Mutating a minibinder against a Bacillales DUF5634 family protein

A valine on a strand of the target, a DUF5634 family protein from Bacillales, offered a binder two things at once: a backbone to pair with and a hydrophobic side chain to lean on. Glutamates lay along the same strand, and a helix ran nearby. All structures and binding changes here were computed from predicted interfaces, not measured.

Target sequence: MEFQSREEVIRDLQKQMPSIMDEFDVEEIGVYEEEGEGNHYYMGYTVRKNGHVYMINTPYVKNDKKELTQAEETWTIQEEEGESKGYRSLNEVFQKINEKTLH

Starting 67-residue minibinder: MRLPEGGLILPPDGRIISVLRKGMTLEEALREAEELREEARREGLERYVSSLETVIEEYRREIRRAQ

Computed backbone of the complex, before any changes:
Amino acid sequence: MEFQSREEVIRDLQKQMPSIMDEFDVEEIGVYEEEGEGNHYYMGYTVRKNGHVYMINTPYVKNDKKELTQAEETWTIQEEEGESKGYRSLNEVFQKINEKTLH
Amino acid sequence: MRLPEGGLILPPDGRIISVLRKGMTLEEALREAEELREEARREGLERYVSSLETVIEEYRREIRRAQ
């Protein structure tokens, strides 16, 4: 795991947007960022699927040069009802989201 | 506070950087983002205005690249 600039992380996330939209059939996908406490930083996607909104993010930490590395290699799903953590891939994230929308 | 449902997703505690919308051309998405920015300005939602300005500039860049 190495440090990347904020712009490099954003670019990597942006490159995946079209394939995520096509593979998981989402209505809207956006890249977003949120500052956390201390040197923590969250980046990921906003997603609208079947009319429902999800925030999908992963935690980073900043070093003294403001470069980012992942604090954990897992995704969190946040929605109005709460959040769930520990998803090891976007496939797992969307498997969970699909369970919710099929019921 | 967030804008009405059916528009762009604007995270309450974060900042949106770029957006892809299914079934919209870049020009249509730009127009929508510009309208939402003006609505956010009227409502005094400055953080959403800042996010929308970022999204608008990204759409404009993509449109220029496609020309």

That valine was target V31. The binder paired its own strand, positions 15 to 21, with the backbone of target I29, V31 and E33. Each candidate was made from the best design so far, the parent sequence, and compared with it. Mutated positions always refer to the binder.

The first candidate combined P to S at position 11, D to N at 13, S to P at 18 and L to I at 20. In the loop, P11 had touched target Y32, T46 and M55, and D13 target E34. On the strand, S18 had hydrogen-bonded to target Q14 and V31, while L20 lay against target M17, P18 and M21. Together, the mutations shifted predicted binding sharply for the worse, and no reliable pose emerged. Proline lacks the amide hydrogen used in strand pairing, making position 18 one suspect.

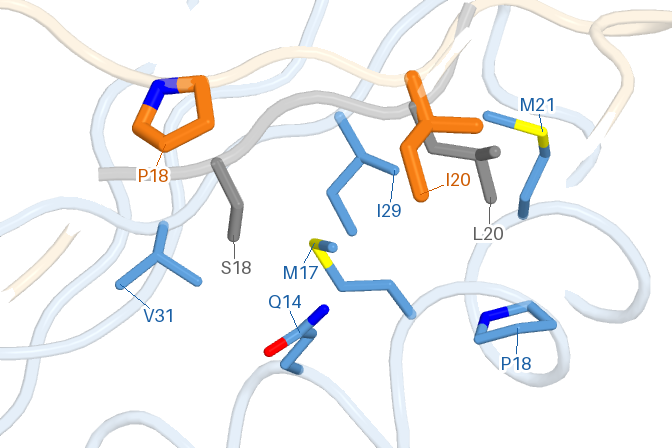
L to I at 20 and S to P at 18, with old side chains gray, new ones orange, and target residues including Q14, M17, M21 and V31 blue. Only one of the repeated predictions is pictured each time, with dashes for its possible hydrogen bonds; the text follows the consensus of the predictions, so the two can differ.

Next came P to V at position 11 alone, replacing the proline that rested on target Y32, T46 and M55. Predicted affinity was higher, and this became the parent sequence. The valine had no lasting contact, but the binder shifted: its I9 left target E28, while its R47 reached target R6 and formed a salt bridge with E35. The benefit probably came from that repositioning.

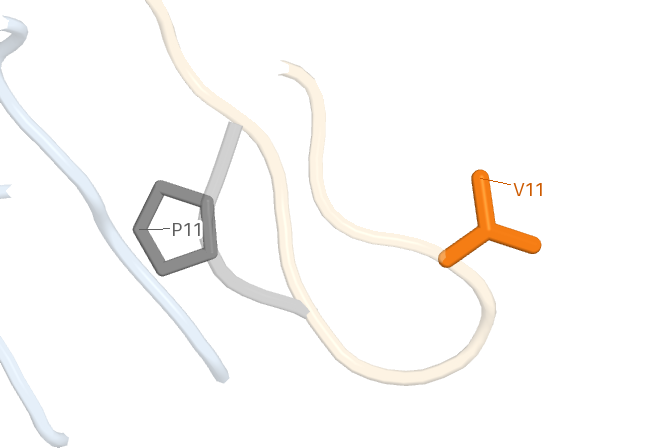
P to V at 11, with the old binder laid onto the new pose.

V to D at position 19 came with Y to L at 59. The strand valine had grazed target I29 and G30, and the tyrosine, in the second helix, had leaned on target Q14. Carrying both, the binder was expected to attach far less firmly. D19 sat near target E28, and L59 lost hold of the target. Charge repulsion and lost packing could each have contributed.

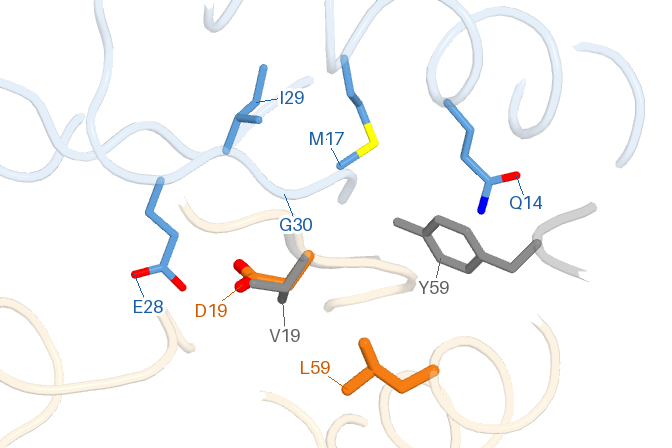
V to D at 19 and Y to L at 59, with target Q14, M17, E28, I29 and G30.

Another candidate made L to Y at position 10, R to E at 47, S to Y at 50 and V to Q at 55. Loop residue L10 had no regular partner. In the second helix, R47 had engaged target R6, E35 and Y41, S50 had brushed R6 and E7, and V55 had met Q14. The prediction was greatly reduced binding, without a dependable pose. Reversing the charge facing target E35 was one plausible cause.

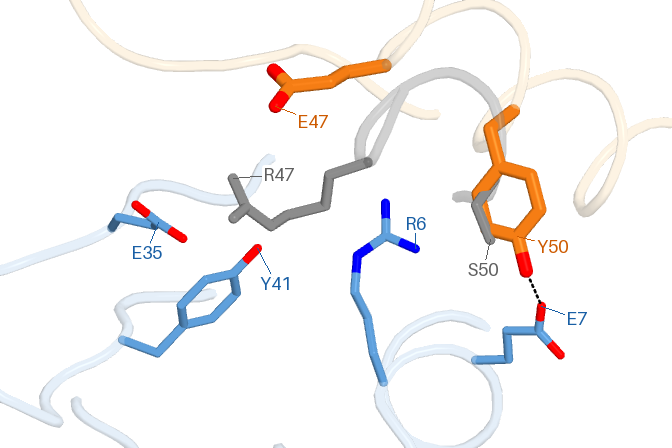
R to E at 47 and S to Y at 50, with target R6, E7, E35 and Y41.

M to T at position 1 accompanied S to F at 18, L to W at 20 and T to H at 54. M1 had made no stable contact, S18 and L20 had gripped the target's strand and helix, and helical T54 had touched target E7 and I10. In the parent sequence, these moved modelled binding steeply downward. The binder could not be placed with confidence, perhaps because large rings crowded the paired strands.

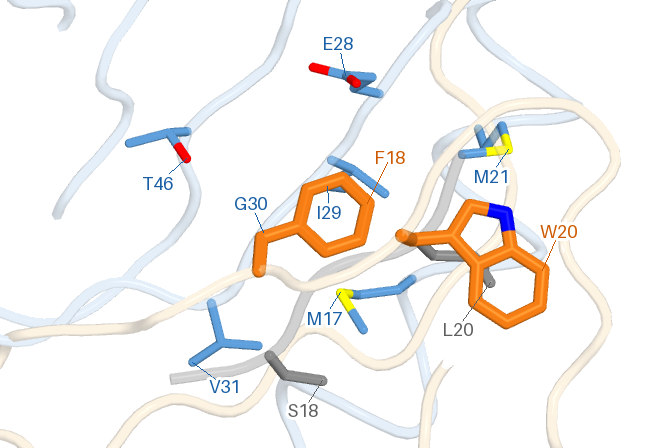
L to W at 20 and S to F at 18, laid onto the earlier pose, with target M17, M21, I29 and V31.

S to E at position 18 and S to D at 51 replaced two hydrogen-bonding serines, the first partnered with target Q14 and V31, the second with target R6 and E33. This variant's computed affinity was much lower. Binder E18 kept its hydrogen bonds, and D51 formed a salt bridge with target R6 but also approached E7. Extra negative charge may have suited this acidic site poorly.

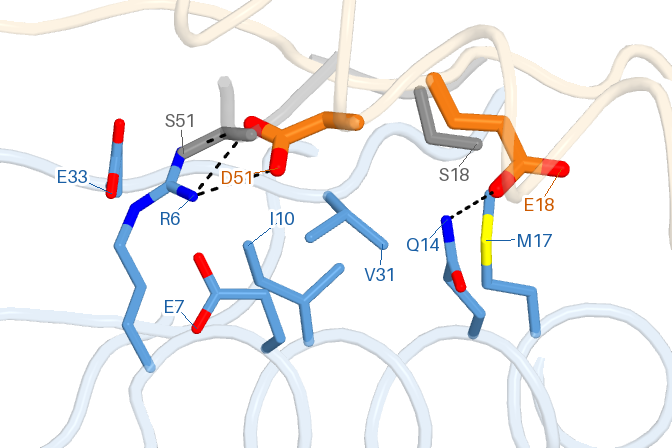
S to E at 18 and S to D at 51, with target R6, E7, Q14, V31 and E33.

L to M at position 8 was paired with I to W at 16. The loop leucine had nestled against target E28, I29, T46 and V53, and the strand isoleucine against G30 and T46. With these, the binder was predicted to hold much less firmly. M8 lost those contacts, W16 lay on target E28 and T46, and S18 lost its bond to target Q14. The bulky tryptophan may have displaced the loop.

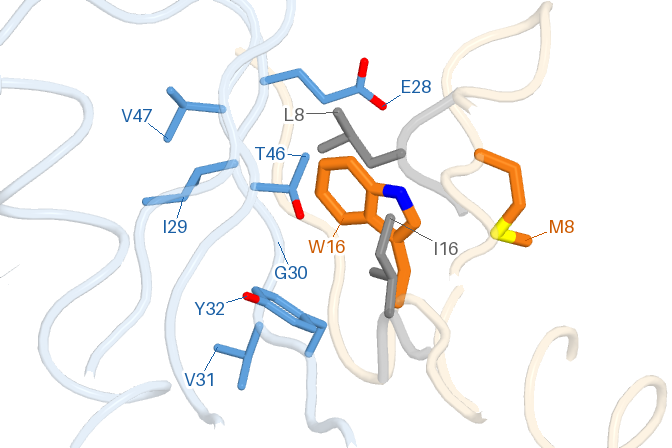
I to W at 16 and L to M at 8, with target E28, G30, Y32 and T46.

The next set was I to F at position 16, R to I at 21, R to M at 47 and S to Y at 50. I16 had touched target G30 and T46, the arginines had formed salt bridges with target E28 and E35 respectively, and S50 had skimmed target R6 and E7. The computed verdict was a large loss of binding. The pose moved, both bridges vanished, and neither M47 nor Y50 found a partner. Removing positive charges beside glutamates probably played a part.

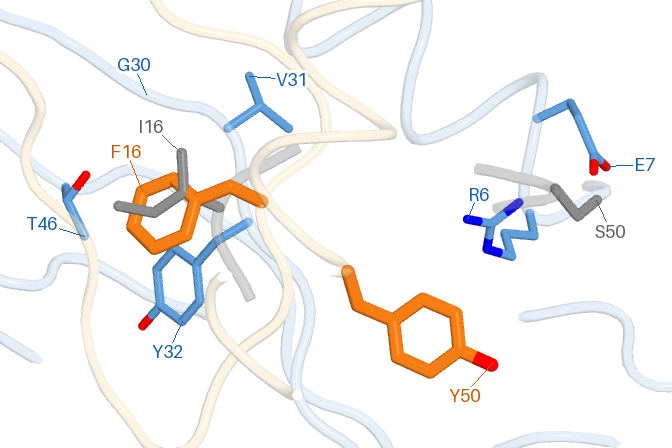
I to F at 16 and S to Y at 50, with target R6, E7, G30 and T46.

I to L at position 17 altered a strand residue that packed against target I10, V31 and E33 and paired with the V31 backbone. Placed in the parent sequence, it shifted predicted binding unfavorably. Leucine kept all those contacts, though neighboring S18 lost its hydrogen bond to target Q14. The different branching may have nudged the strand in this setting.

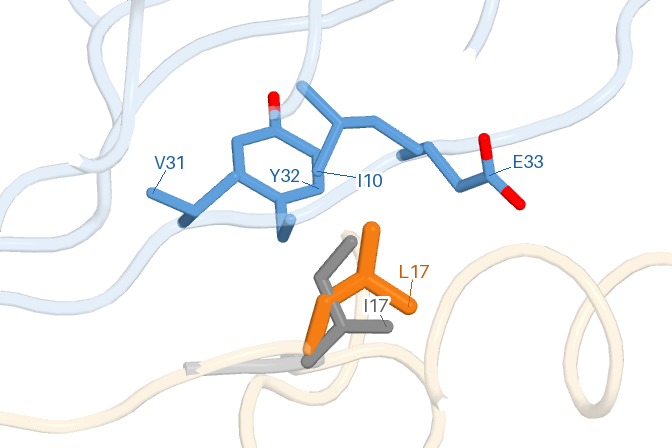
I to L at 17, with target I10, V31, Y32 and E33.

I to E at position 17 replaced the same isoleucine beside target I10, V31 and E33. Modelled affinity fell far below that of the parent sequence. Glutamate preserved the backbone pairing but lost target I10 and brought its charge near target E33, suggesting that this spot preferred a hydrophobic side chain.

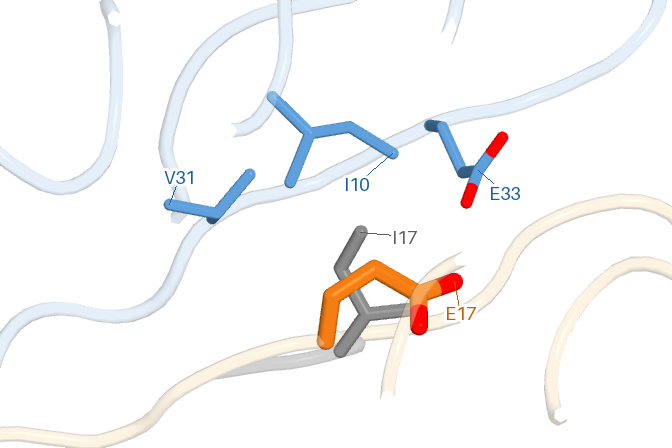
I to E at 17, with target I10, V31 and E33.

D to E at position 13 lengthened a loop residue that had rested against target E34 despite their like charges. The resulting binder was expected to attach much more weakly. E13 only grazed that glutamate, and binder R47 stopped packing against target R6. These small changes did not explain so large a drop.

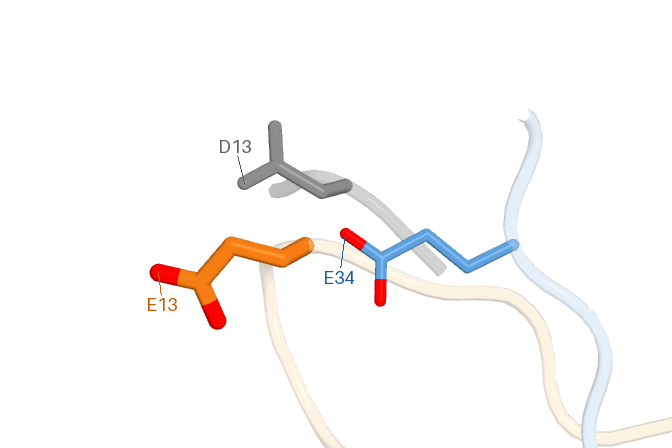
D to E at 13, with target E34.

G to A at position 6 came with E to L at 58. The loop glycine had brushed target R48, and the helical glutamate had formed a salt bridge with target R11. The prediction was essentially unchanged binding, so the parent sequence stayed. A6 had no lasting contact, while L58 lay against target R11 and Q14. New packing may have offset the lost bridge.

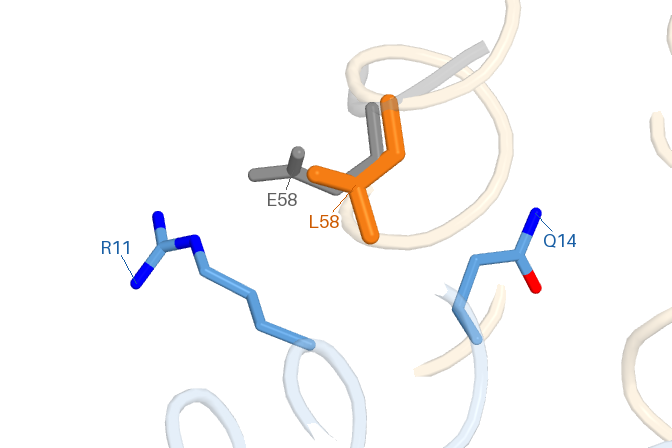
E to L at 58, with target R11 and Q14.

I to R at position 17 again changed the residue facing target I10, V31 and E33. In the parent sequence, it pushed computed binding strongly downward. The binder moved, R17 found no stable partner, and backbone bonds to target V31 and E33 broke. Like glutamate, arginine seemed a poor match for the hydrophobic patch, even with an acid nearby.

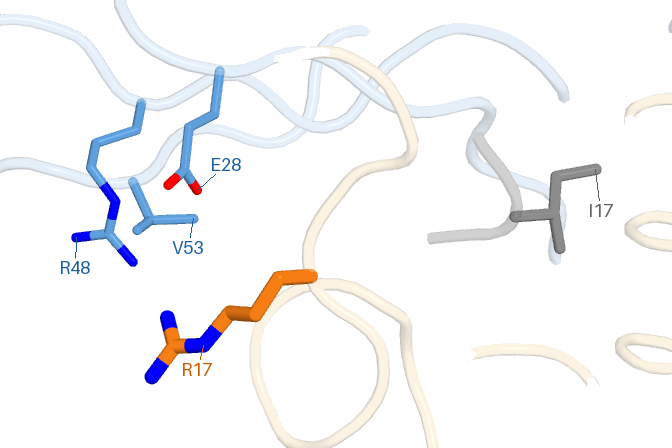
I to R at 17, with the old binder laid onto the new pose beside target E28, R48 and V53.

L to F at position 10 and E to K at 58 changed a loop residue without a regular partner and the glutamate paired with target R11. Predicted affinity was far lower, and no trustworthy pose was found. Since a candidate with leucine at 58 had been tolerated, repulsion between lysine and target R11 seemed likelier than simple loss of the bridge, though the phenylalanine could also have mattered.

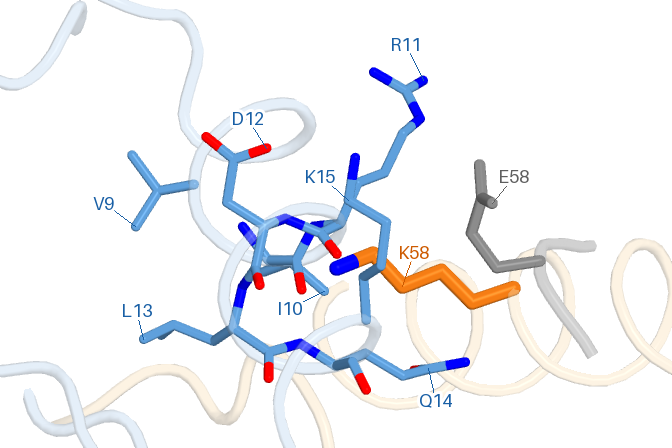
E to K at 58, laid onto the earlier pose, with target residues including R11, Q14 and K15.

Then came V to P at position 11, I to L at 17, R to I at 37 and E to M at 62. Of the old residues, only I17 had consistently touched the target, at I10, V31 and E33. Carrying all four, the binder was predicted to attach more firmly, and it became the parent sequence. The restored proline met target E34, L17 kept the isoleucine's contacts, and M62 reached from the second helix to target P18. I37, in the first helix, made no steady contact. Added packing may have helped, but no single mutation could be credited. Proline at 11 and leucine at 17 had each lost a direct comparison earlier, so context or their companions apparently made the difference.

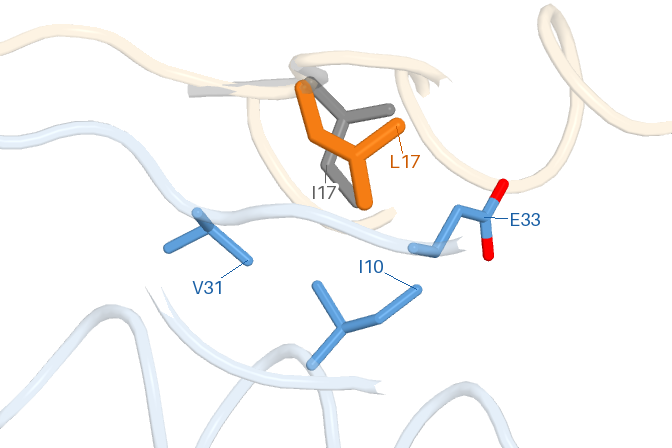
I to L at 17, with target I10, V31 and E33.

I to L at position 16 was combined with Y to G at 59. By now I16 only skimmed target G30, V31 and T46, while Y59 leaned on target Q14 and M17. The pair shifted predicted binding favorably and was carried forward. L16 settled on target G30, G59 barely reached Q14, and binder L8 took over from L3 against target E28 and T46. Leucine may have fitted better over the target's glycine, although removing the tyrosine could also have let the interface settle.

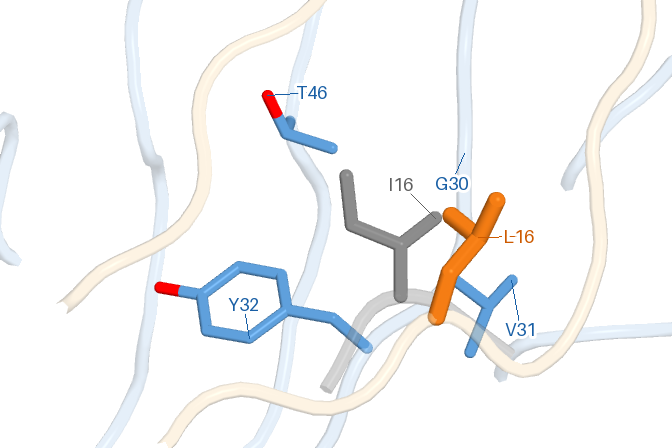
I to L at 16, with target G30, V31, Y32 and T46.

G to Y at position 14 came with V to Y at 55. The loop glycine had lightly touched target E33 and E34, and the helical valine had rested on target Q14. This variant's modelled affinity was much lower. Y14 reached target Y32 and M55, and Y55 covered target I10 and Q14, but binder I9 lost its backbone bond to target T46. The rings may have gained contacts at the expense of the loop's fit.

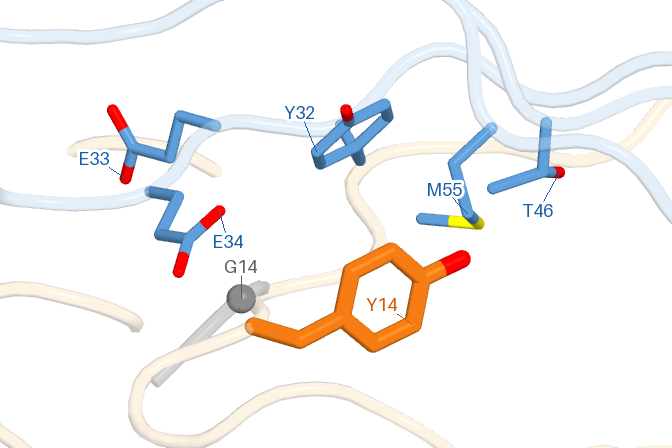
G to Y at 14, with target Y32, E33, E34, T46 and M55.

The best design therefore carried I to L at positions 16 and 17, R to I at 37, Y to G at 59 and E to M at 62, with position 11 back to proline. Its interface was confidently modelled, and its predicted binding was far better than that of the starting design.

Final sequence: MRLPEGGLILPPDGRLLSVLRKGMTLEEALREAEELIEEARREGLERYVSSLETVIEEGRRMIRRAQ

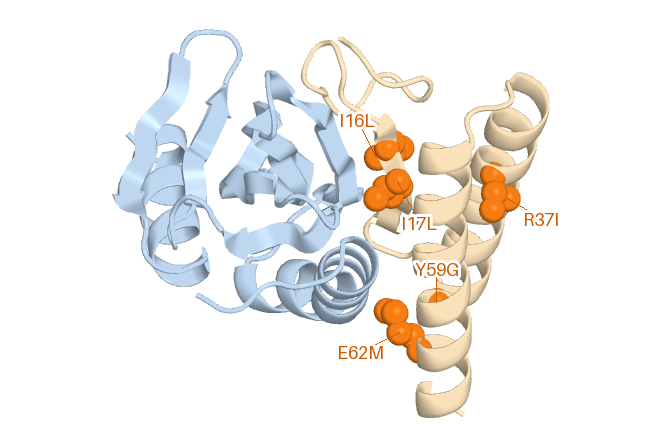
The final complex, with the target pale blue, the binder pale orange and side chains that differ from the start as orange spheres.

Against this target, the predictions favored a binder strand paired with target I29, V31 and E33 through positions 15, 17, 18 and 20. They preferred aliphatic side chains at 16 and 17, over target G30 and the I10 and V31 patch. The best designs also kept a small serine at 18 for target Q14 and leucine at 20 for target M17, P18 and M21, although these were only changed alongside other positions.

Around that core, the favored design had hydrophobic loop residues at 8 to 11 on the target's sheet, arginines at 21 and 47 facing target E28 and E35, and serine at 51 bonding to target R6 and E33. Binder T54, V55, E58 and M62 lined the target's helix. The predictions argued most directly against either charge at 17 and glutamate at 13. With less certainty, because the mutations came in groups, they also disfavored proline in the strand, acids at 18, 19, 47 or 51, lysine at 58, and large aromatic rings on or beside the paired strand.